The starting design is an antibody Fv modelled against bacterial ribosomal RNA small subunit methyltransferase G, with both chains resting on a patch of strands, helices and loops. All structures and outcomes here are computed, with each verdict coming from a predicted interface rather than an experiment.

Target sequence: MREVVRQAALTATLRRAQVLGYIGTGDIGKYIHHAQAHLQAARPTPNSKWCDLGSGGGLPGLLVALERPDLELTLIDRSVARAKFLENALREIGAAENVEVVTGDASEVAHNPLYRARYDGVFSRSFGPPSATVECAVALLSRGGRLVVSEPPEPSEERWPSGPLGALGFEKLTVVEGPPRFVTMSLANFPESGVPRKWARIRKKPLF

Starting design: VH: QVQLQESGPGLVKPSQTLSLTCSFSGFSYTTGLNIIGWIRQPSGKGLEWLAYIFGFGPTYYNPSLKSRLTISKDTSKNQVSLKITSVTAADTAVYFCARVKSGYLVYWGQGTLVTVSS VL: DIQMTQSTSSLSASVGDRVTITCRASQRITGFLAWYQQKPGKAVKLLIYYADSLQSGVPSRFSGSGSGTDYTLTISSLQQEDFATYFCQQTLSFPPTFGQGTKLEIK

Computed backbone of the complex, before any changes:
Amino acid sequence: MREVVRQAALTATLRRAQVLGYIGTGDIGKYIHHAQAHLQAARPTPNSKWCDLGSGGGLPGLLVALERPDLELTLIDRSVARAKFLENALREIGAAENVEVVTGDASEVAHNPLYRARYDGVFSRSFGPPSATVECAVALLSRGGRLVVSEPPEPSEERWPSGPLGALGFEKLTVVEGPPRFVTMSLANFPESGVPRKWARIRKKPLF
Amino acid sequence: QVQLQESGPGLVKPSQTLSLTCSFSGFSYTTGLNIIGWIRQPSGKGLEWLAYIFGFGPTYYNPSLKSRLTISKDTSKNQVSLKITSVTAADTAVYFCARVKSGYLVYWGQGTLVTVSS
Amino acid sequence: DIQMTQSTSSLSASVGDRVTITCRASQRITGFLAWYQQKPGKAVKLLIYYADSLQSGVPSRFSGSGSGTDYTLTISSLQQEDFATYFCQQTLSFPPTFGQGTKLEIK
């Protein structure tokens, strides 16, 4: 009974996110399905620590919080308005106790010892270009942690070049075939302490 | 409702070890990224951060006091403890525990006064 | 360590006044700044997080602003219950350091 109420609350929340422009104008059911597939591709172990990088209107983060209340989840977004929306959304779906919302630029949050190297996994959906996504995510992961990125249906190997990814400390790039499609990679070695660089540098001089 | 309560000895003699306990309720601390911190305030002075401990284990200490501080947890009792060794009169302060959420000290206890006096 | 300076140690003001309290960081902290209210005999209260975000349950007369190294807390119309000591804190790096406090007094 409470699960049915929470699912309805999630749908209502995502429609409000859509009205606010925090998620696209498409079918809410398709967005929920995509978030469920994202969670399935990630396969988080019980009680593990995960981050939704650039959570936006809350996908996949709100869905993950609802379906996996055992996970310790952090939603990061640079927008104060979106972060406030996420805090309210978490209360409305009954998931506020096991989820943090962190307002801040991911390239700065990842240097804070509270968050650096803390996560068993990172979700990313529409955060930015592949180079920006991996540079911000790599510093959040613990050793052996995984980045799970939403992909377009027909990705090429050029999006995820092994040289730069290896230099950041990633290995084991795997495609989860779709639709929807995801890429996963595991952290083998911690990046240099200066990673991620300041956001302006990431934008102007992407690593690839 | 999140609540935190500090308890301590009130009076400690110089050179002894000060032991403080934070008892809390209204949230799960047993796993994950929940953080309890200790802050102190000497009489008429500002606030000084002492330590953080994560629910999953990692600890962080104020570098100026690091050699004298030990923070630990007892998750079965919903308690976090702080020990300060080799105390002096400079350690006389009100001691607060607090829950950290999203990097900020969102919920504080009322504080407990500890006086170091011979 | 990042030093936080509140140049004014005390302020006198009347109910209804607009009050501004300032805080300066020794280096850029990019908005990772909190404001706290302390009253004698009461738990410390978070007012503002991330420089300008109002904590839940805090009256809307409180607001924060600033960027880089210079930050302010503003009370738009001072109330009797607002007489307290106010501390800023940077949360960008460890140790998370506090300003010295600004005591807001009646009159």
């Amino acid at each position: 009974m409470r699960e049915v109420v929470r699912q309805a609350a999630l749908t209502a929340t995502l429609r409000r996110a859509q009205v606010l422009g925090y998620i696209g104008t498409g079918d809410i059911g398709k967005y929920i399905h995509h978030a469920q597939a994202h969670l399935q591709a990630a396969r988080p172990t019980p009680n593990s620590k995960w981050c939704d990088l650039g959570s936006g209107g809350g996908l996949p983060g709100l869905l993950v919080a609802l379906e996996r209340p055992d996970l310790e989840l952090t939603l990061i977004d640079r927008s104060v308005a979106r972060a406030k929306f996420l805090e309210n959304a978490l209360r409305e779906i009954g998931a506020a106790e096991n989820v943090e919302v962190v307002t801040g630029d991911a390239s700065e949050v990842a240097h804070n010892p509270l968050y650096r190297a803390r996560y068993d996994g990172v979700f990313s959906r529409s955060f930015g270009p592949p180079s920006a996504t991996v540079e911000c995510a790599v510093a959040l992961l613990s050793r052996g942690g995984r980045l799970v990125v939403s992909e377009p249906p027909e990705p090429s190997e050029e999006r995820w070049p092994s040289g730069p990814l290896g230099a950041l400390g990633f290995e084991k790039l795997t495609v989860v075939e779709g639709p929807p499609r995801f890429v996963t990679m595991s952290l083998a070695n911690f990046p240099e302490s200066g990673v991620p660089r300041k956001w302006a540098r990431i934008r102007k001089k992407p690593l690839f | 409702q999140v609540q935190l309560q500090e308890s301590g000895p009130g009076l400690v003699k110089p050179s002894q070890t000060l032991s403080l306990t934070c008892s809390f309720s209204g949230f799960s601390y047993t796993t994950g990224l929940n953080i309890i911190g200790w802050i102190r305030q000497p009489s008429g002075k500002g606030l000084e951060w002492l330590a953080y401990i994560f629910g999953f284990g990692p600890t962080y200490y104020n570098p100026s006091l690091k050699s004298r501080l030990t923070i630990s947890k007892d998750t079965s009792k919903n308690q976090v403890s702080l020990k300060i060794t080799s105390v002096t009169a400079a350690d006389t302060a009100v001691y607060f525990c607090a829950r950290v959420k999203s990097g900020y000290l969102v919920y504080w206890g009322q504080g407990t006064l500890v006086t170091v006096s011979s | 360590d990042i030093q936080m300076t509140q140049s004014t140690s005390s302020l006198s003001a009347s109910v209804g006044d607009r009050v501004t309290i300032t805080c300066r960081a020794s280096q850029r902290i990019t908005g990772f700044l909190a404001w706290y209210q302390q009253k004698p005999g009461k738990a410390v209260k978070l007012l503002i997080y991330y420089a300008d975000s109002l904590q839940s349950g805090v009256p809307s007369r409180f607001s924060g602003s600033g960027s880089g190294t210079d930050y302010t807390l503003t009370i738009s119309s001072l109330q009797q219950e607002d007489f307290a000591t106010y501390f800023c804190q940077q949360t960008l790096s460890f140790p998370p350091t506090f300003g010295q406090g600004t005591k807001l007094e009646i009159k």

Numbering runs sequentially along each chain, without an antibody scheme. Heavy-chain I35, Y52 and F54 and light-chain F94 gather around target L114, while CDR-H3 hydrogen-bonds to target E100, V101 and Y115. CDR-H1 meets target E72, and the light chain reaches the helices carrying target V80 and E108.

The first design makes heavy-chain S102P. This CDR-H3 serine bonds through its backbone to target E100 and Y115, and through its hydroxyl to the backbone of target V101. The modelled interface deteriorates sharply, and no reliable pose emerges. Proline lacks an amide hydrogen and constrains the loop, which probably disrupts the backbone bonding.

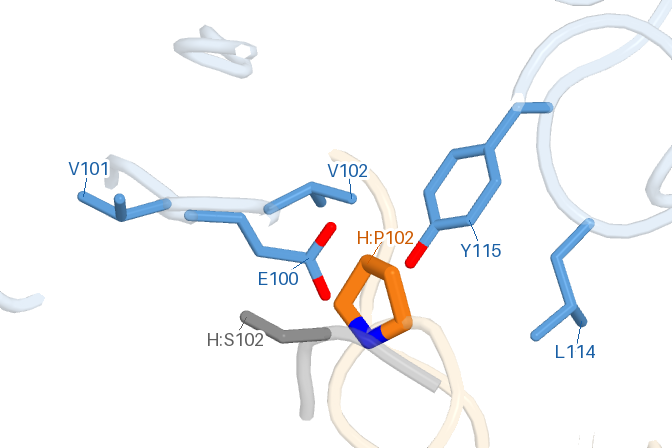
Heavy-chain S102P is overlaid on the earlier pose, with the old side chain gray, the new one orange, and target residues including E100, V101 and Y115 blue. Only one of the repeated predictions is pictured each time, with dashes for its possible hydrogen bonds; the discussion ignores those that don't recur across predictions.

Heavy-chain G32A + S102I replaces the same serine along with a glycine that grazes target E72. The pair is expected to reduce affinity greatly, and the binder cannot be placed with confidence. Branched isoleucine may crowd the target strand, though the alanine could also contribute.

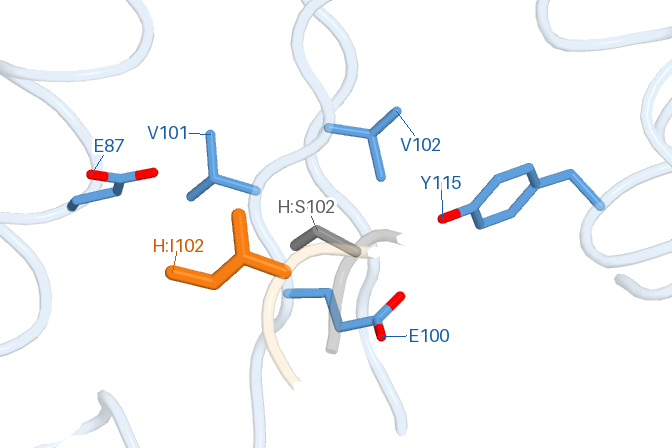
Heavy-chain S102I is overlaid on the earlier pose near target E100, V101 and Y115.

Heavy-chain S102F + light-chain T30Y puts rings in place of that serine and a CDR-L1 threonine that touches and hydrogen-bonds to target E108. A large deterioration of the modelled interface follows, leaving no trustworthy pose. Crowding is plausible at either site, and the starting design remains the working design.

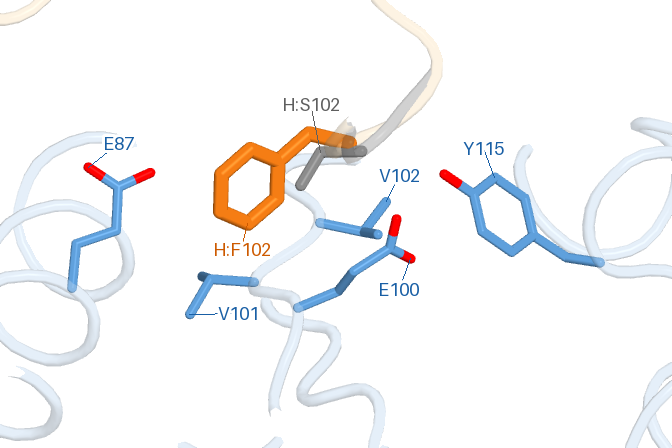
Heavy-chain S102F is laid onto the earlier pose beside target E100, V102 and Y115.

In CDR-H2, heavy-chain F56D replaces a ring lying against target K49 and R118. The modelled interface improves greatly. Aspartate forms salt bridges with both residues, suggesting that these positive side chains are better served by an opposite charge than by a hydrophobic face. This becomes the working design.

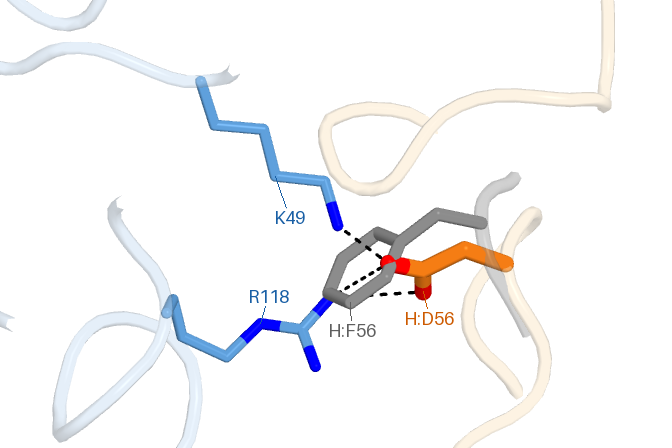
Heavy-chain F56D is shown with target K49 and R118.

Light-chain F32N changes a CDR-L1 ring that covers target G104, E108 and V109. It is expected to reduce affinity and is not kept. Asparagine only brushes target T103 and E108, although light-chain L92 now leans on E108. The small polar amide probably cannot replace the ring's broad packing surface.

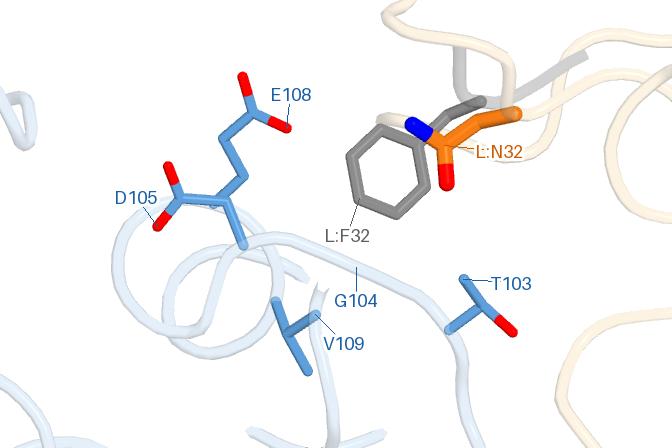
Light-chain F32N appears beside target T103, G104, E108 and V109.

Light-chain T30A + Y50F removes hydroxyls from the threonine bonded to target E108 and the CDR-L2 tyrosine resting on target V80, T103 and G104. Predicted affinity is about the same, so the working design stands. Alanine still touches E108 without the hydrogen bond, and phenylalanine keeps the tyrosine's contacts. Neither hydroxyl appears essential.

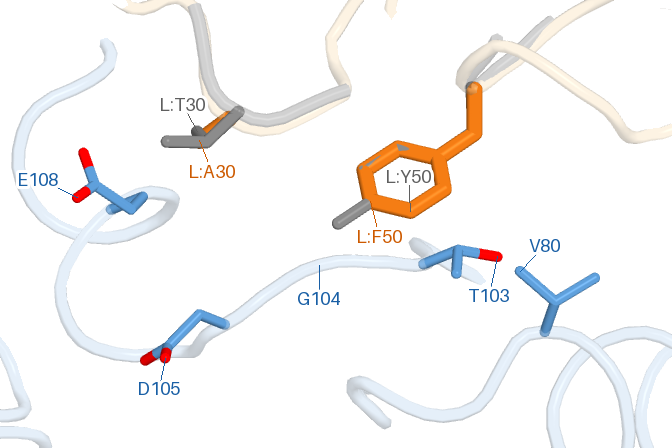
Light-chain T30A + Y50F is shown with target V80, T103, G104 and E108.

Light-chain F32L puts an aliphatic side chain in place of the ring over target G104, E108 and V109. The modelled interface deteriorates severely, with no dependable pose. Taken with the asparagine result, this suggests that the site needs the ring's size and flat shape, and that hydrophobicity alone is insufficient.

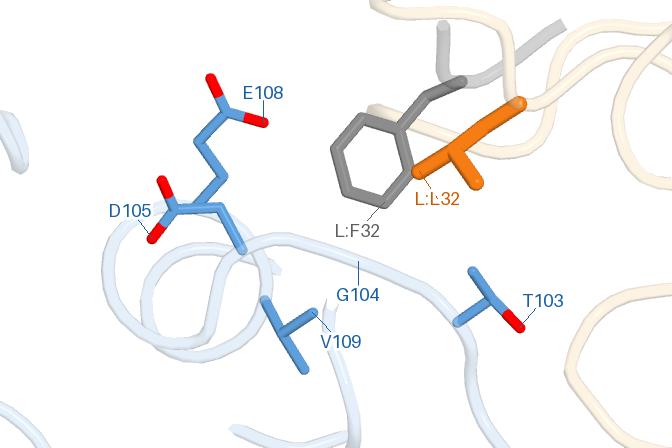
Light-chain F32L is drawn with target G104, E108 and V109.

Heavy-chain L33G removes a CDR-H1 side chain that lies against target E72, at a position whose backbone also bonds to that glutamate. Affinity is expected to fall steeply, and the binder's placement becomes uncertain. Glycine likely gives up packing while loosening the loop.

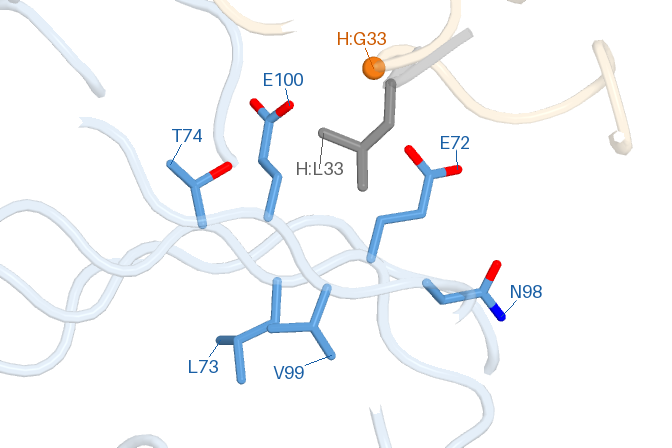
Heavy-chain L33G is overlaid on the earlier pose near target E72, N98, V99 and E100.

Heavy-chain L33F enlarges the same leucine beside target E72. Here too the modelled interface deteriorates greatly, and leucine stays. Phenylalanine keeps the backbone bond and touches target E72, L73 and E100, so the contacts do not explain the loss. With glycine also disfavored, the site may require something close to leucine's size and shape.

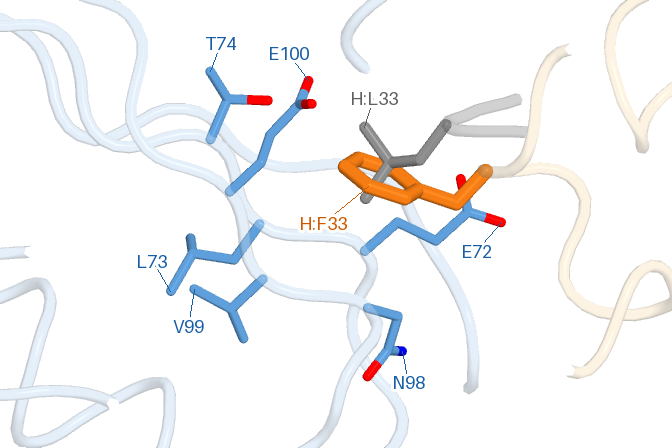
Heavy-chain L33F is shown beside target E72, L73 and E100.

Heavy-chain K101R + light-chain T30S changes a CDR-H3 lysine that scarcely reaches target E100 and the threonine bonded to target E108. Together they are expected to enhance affinity, and both enter the working design. Arginine bonds to the backbone of target A96 and V99 and forms a salt bridge with target E97, while serine keeps the E108 hydrogen bond. Heavy-chain L33 gains packing against target V99 but loses its backbone bond to target E72. Arginine's branched, donor-rich tip is a plausible contributor, though neither change is tested alone.

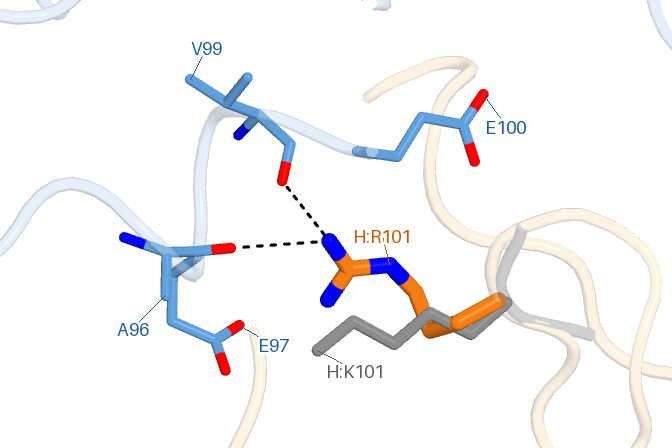
Heavy-chain K101R appears with target A96, E97, V99 and E100.

Heavy-chain S102A removes the hydroxyl that now bonds to target E100 and the backbone of target V101. The modelled interface is essentially unchanged, and serine is retained. Alanine preserves the backbone bonds to target E100 and Y115. This position therefore seems to depend on a small side chain and an available backbone more than on the hydroxyl.

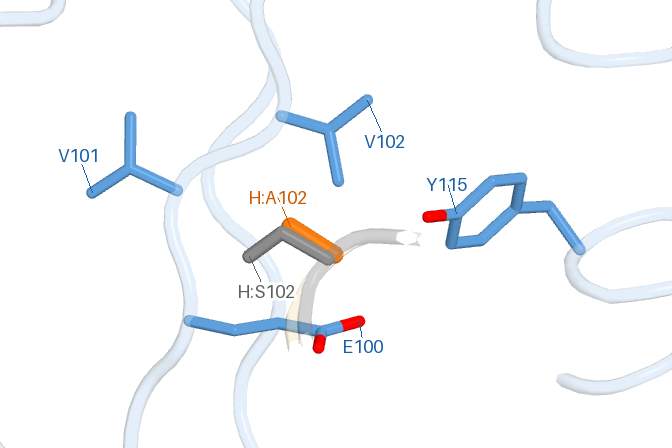
Heavy-chain S102A is drawn beside target E100, V101 and Y115.

Light-chain D52S changes a CDR-L2 aspartate in glancing contact with target V80. The modelled interface improves, making this the working design. Serine has the same marginal contact, which leaves the gain unexplained. One possibility is that a neutral residue costs less to shield partly from water at the interface rim.

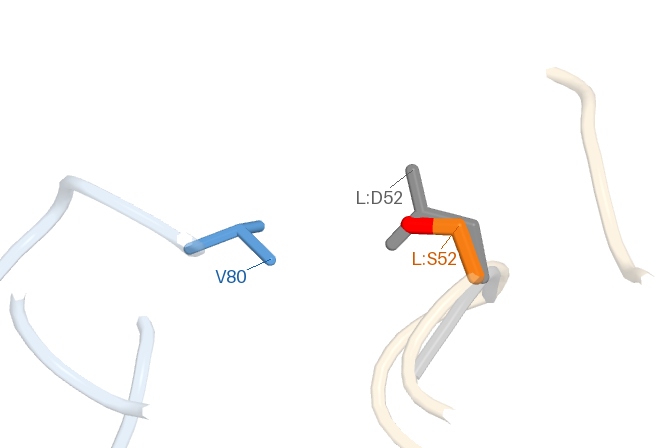
Light-chain D52S is shown near target V80.

Heavy-chain Y60L + light-chain T91Y alters a CDR-H2 tyrosine that lies against target P113 and R118 and hydrogen-bonds to the latter, plus a CDR-L3 threonine whose backbone bonds to target N112. Little difference in affinity is expected, and neither change is kept. Leucine retains only the P113 contact, while the new tyrosine preserves the backbone bond. Both positions appear tolerant, although opposing effects could cancel.

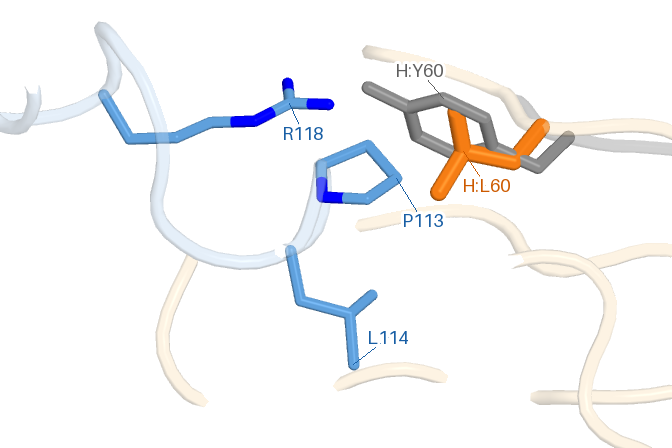
Heavy-chain Y60L appears with target P113, L114 and R118.

Heavy-chain S102F + light-chain S30K replaces the serine bonded to target E100, V101 and Y115 and the serine bonded to target E108. The combination is expected to reduce affinity sharply and yields no credible pose. Lysine might in principle suit the nearby glutamate, so bulk at heavy-chain 102 is the likelier cause, though it is not isolated.

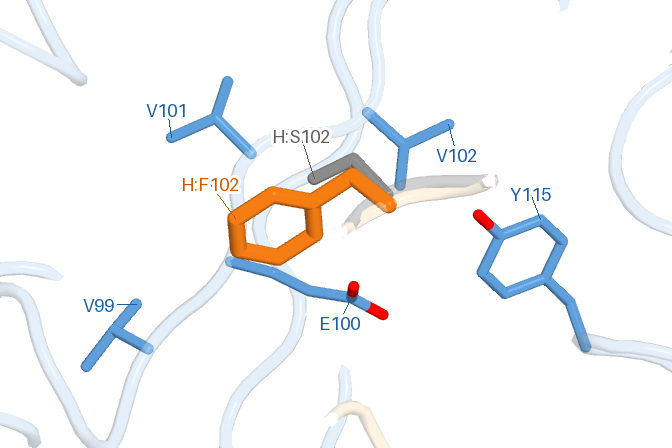
Heavy-chain S102F is overlaid on the earlier pose among target V99, E100, V101 and Y115.

Heavy-chain T30M changes a CDR-H1 residue with no persistent target contact. The modelled interface holds about level, and the working design stays. Methionine also finds no lasting partner, which probably explains the indifference. Elsewhere, heavy-chain L33 regains its backbone bond to target E72, and a close approach between heavy-chain D56 and that like-charged glutamate disappears.

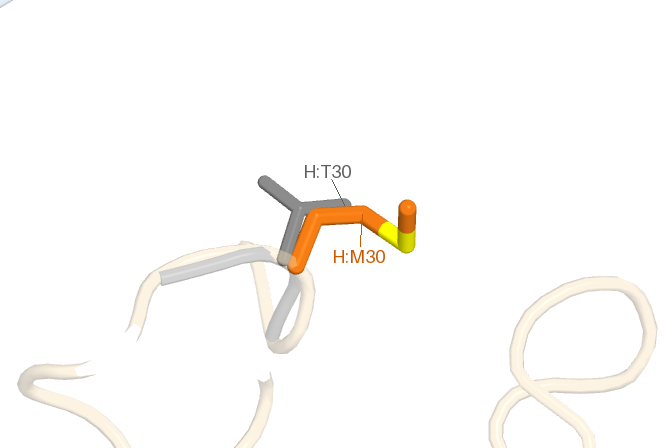
Heavy-chain T30M is shown with no target residue near enough to draw.

Heavy-chain G32V + R99N replaces a glycine whose backbone now bonds to target E72 and a CDR-H3 arginine salt-bridged to target E97. The modelled interface deteriorates greatly, and the pair is dropped. Valine touches E72 without the hydrogen bond, and asparagine makes no lasting contact. Either lost interaction could be responsible, and easing the like-charge approach of heavy-chain D56 to E72 does not make up for them.

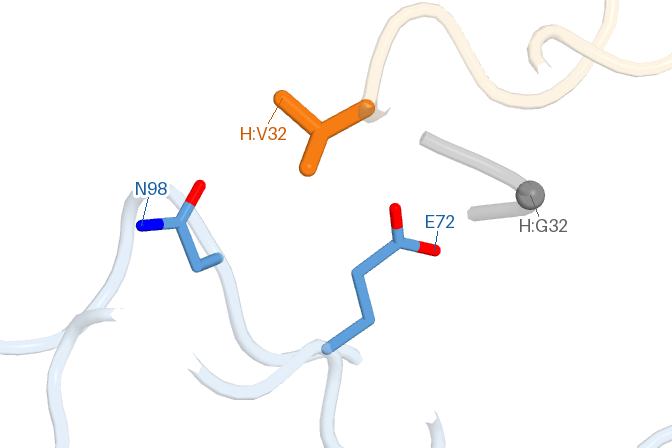
Heavy-chain G32V is shown near target E72 and N98, with the old binder laid onto the new pose.

The best design in the series carries heavy-chain F56D + K101R and light-chain T30S + D52S. Its interface is confidently modelled, and its predicted affinity is far better than that of the start.

Final design: VH: QVQLQESGPGLVKPSQTLSLTCSFSGFSYTTGLNIIGWIRQPSGKGLEWLAYIFGDGPTYYNPSLKSRLTISKDTSKNQVSLKITSVTAADTAVYFCARVRSGYLVYWGQGTLVTVSS VL: DIQMTQSTSSLSASVGDRVTITCRASQRISGFLAWYQQKPGKAVKLLIYYASSLQSGVPSRFSGSGSGTDYTLTISSLQQEDFATYFCQQTLSFPPTFGQGTKLEIK

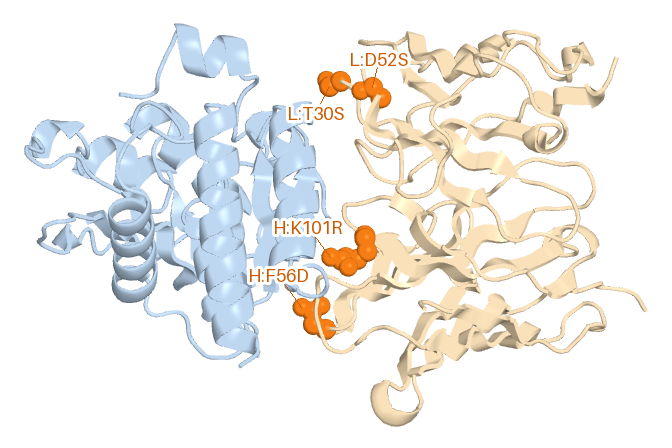
The final complex shows the target in pale blue and the binder in pale orange, with side chains that differ from the start as orange spheres.

The predictions favor a CDR-H3 that bonds closely to the target strand around E100. That means serine or alanine at heavy-chain 102, with arginines at heavy-chain 99 and 101 facing the target's A96 to V99 stretch. In the final model, heavy-chain R99 holds the salt bridge to target E97 while heavy-chain R101 bonds to target backbone.

They also favor aspartate over phenylalanine at heavy-chain 56. Its salt bridges to target K49 and R118 are absent from the final model, where it lies near target E72, so the preference is firmer than its explanation. For packing, the models favor leucine at heavy-chain 33 and phenylalanine at light-chain 32. Either tyrosine or phenylalanine appears to serve at light-chain 50, small residues suit light-chain 30, and serine is preferred to aspartate at light-chain 52. The aromatic cluster around target L114 persists but is never varied.

The changes to avoid, by these predictions, are proline and probably bulky residues at heavy-chain 102, glycine or phenylalanine at heavy-chain 33, loss of the ring at light-chain 32, and the combined replacement of heavy-chain G32 and R99.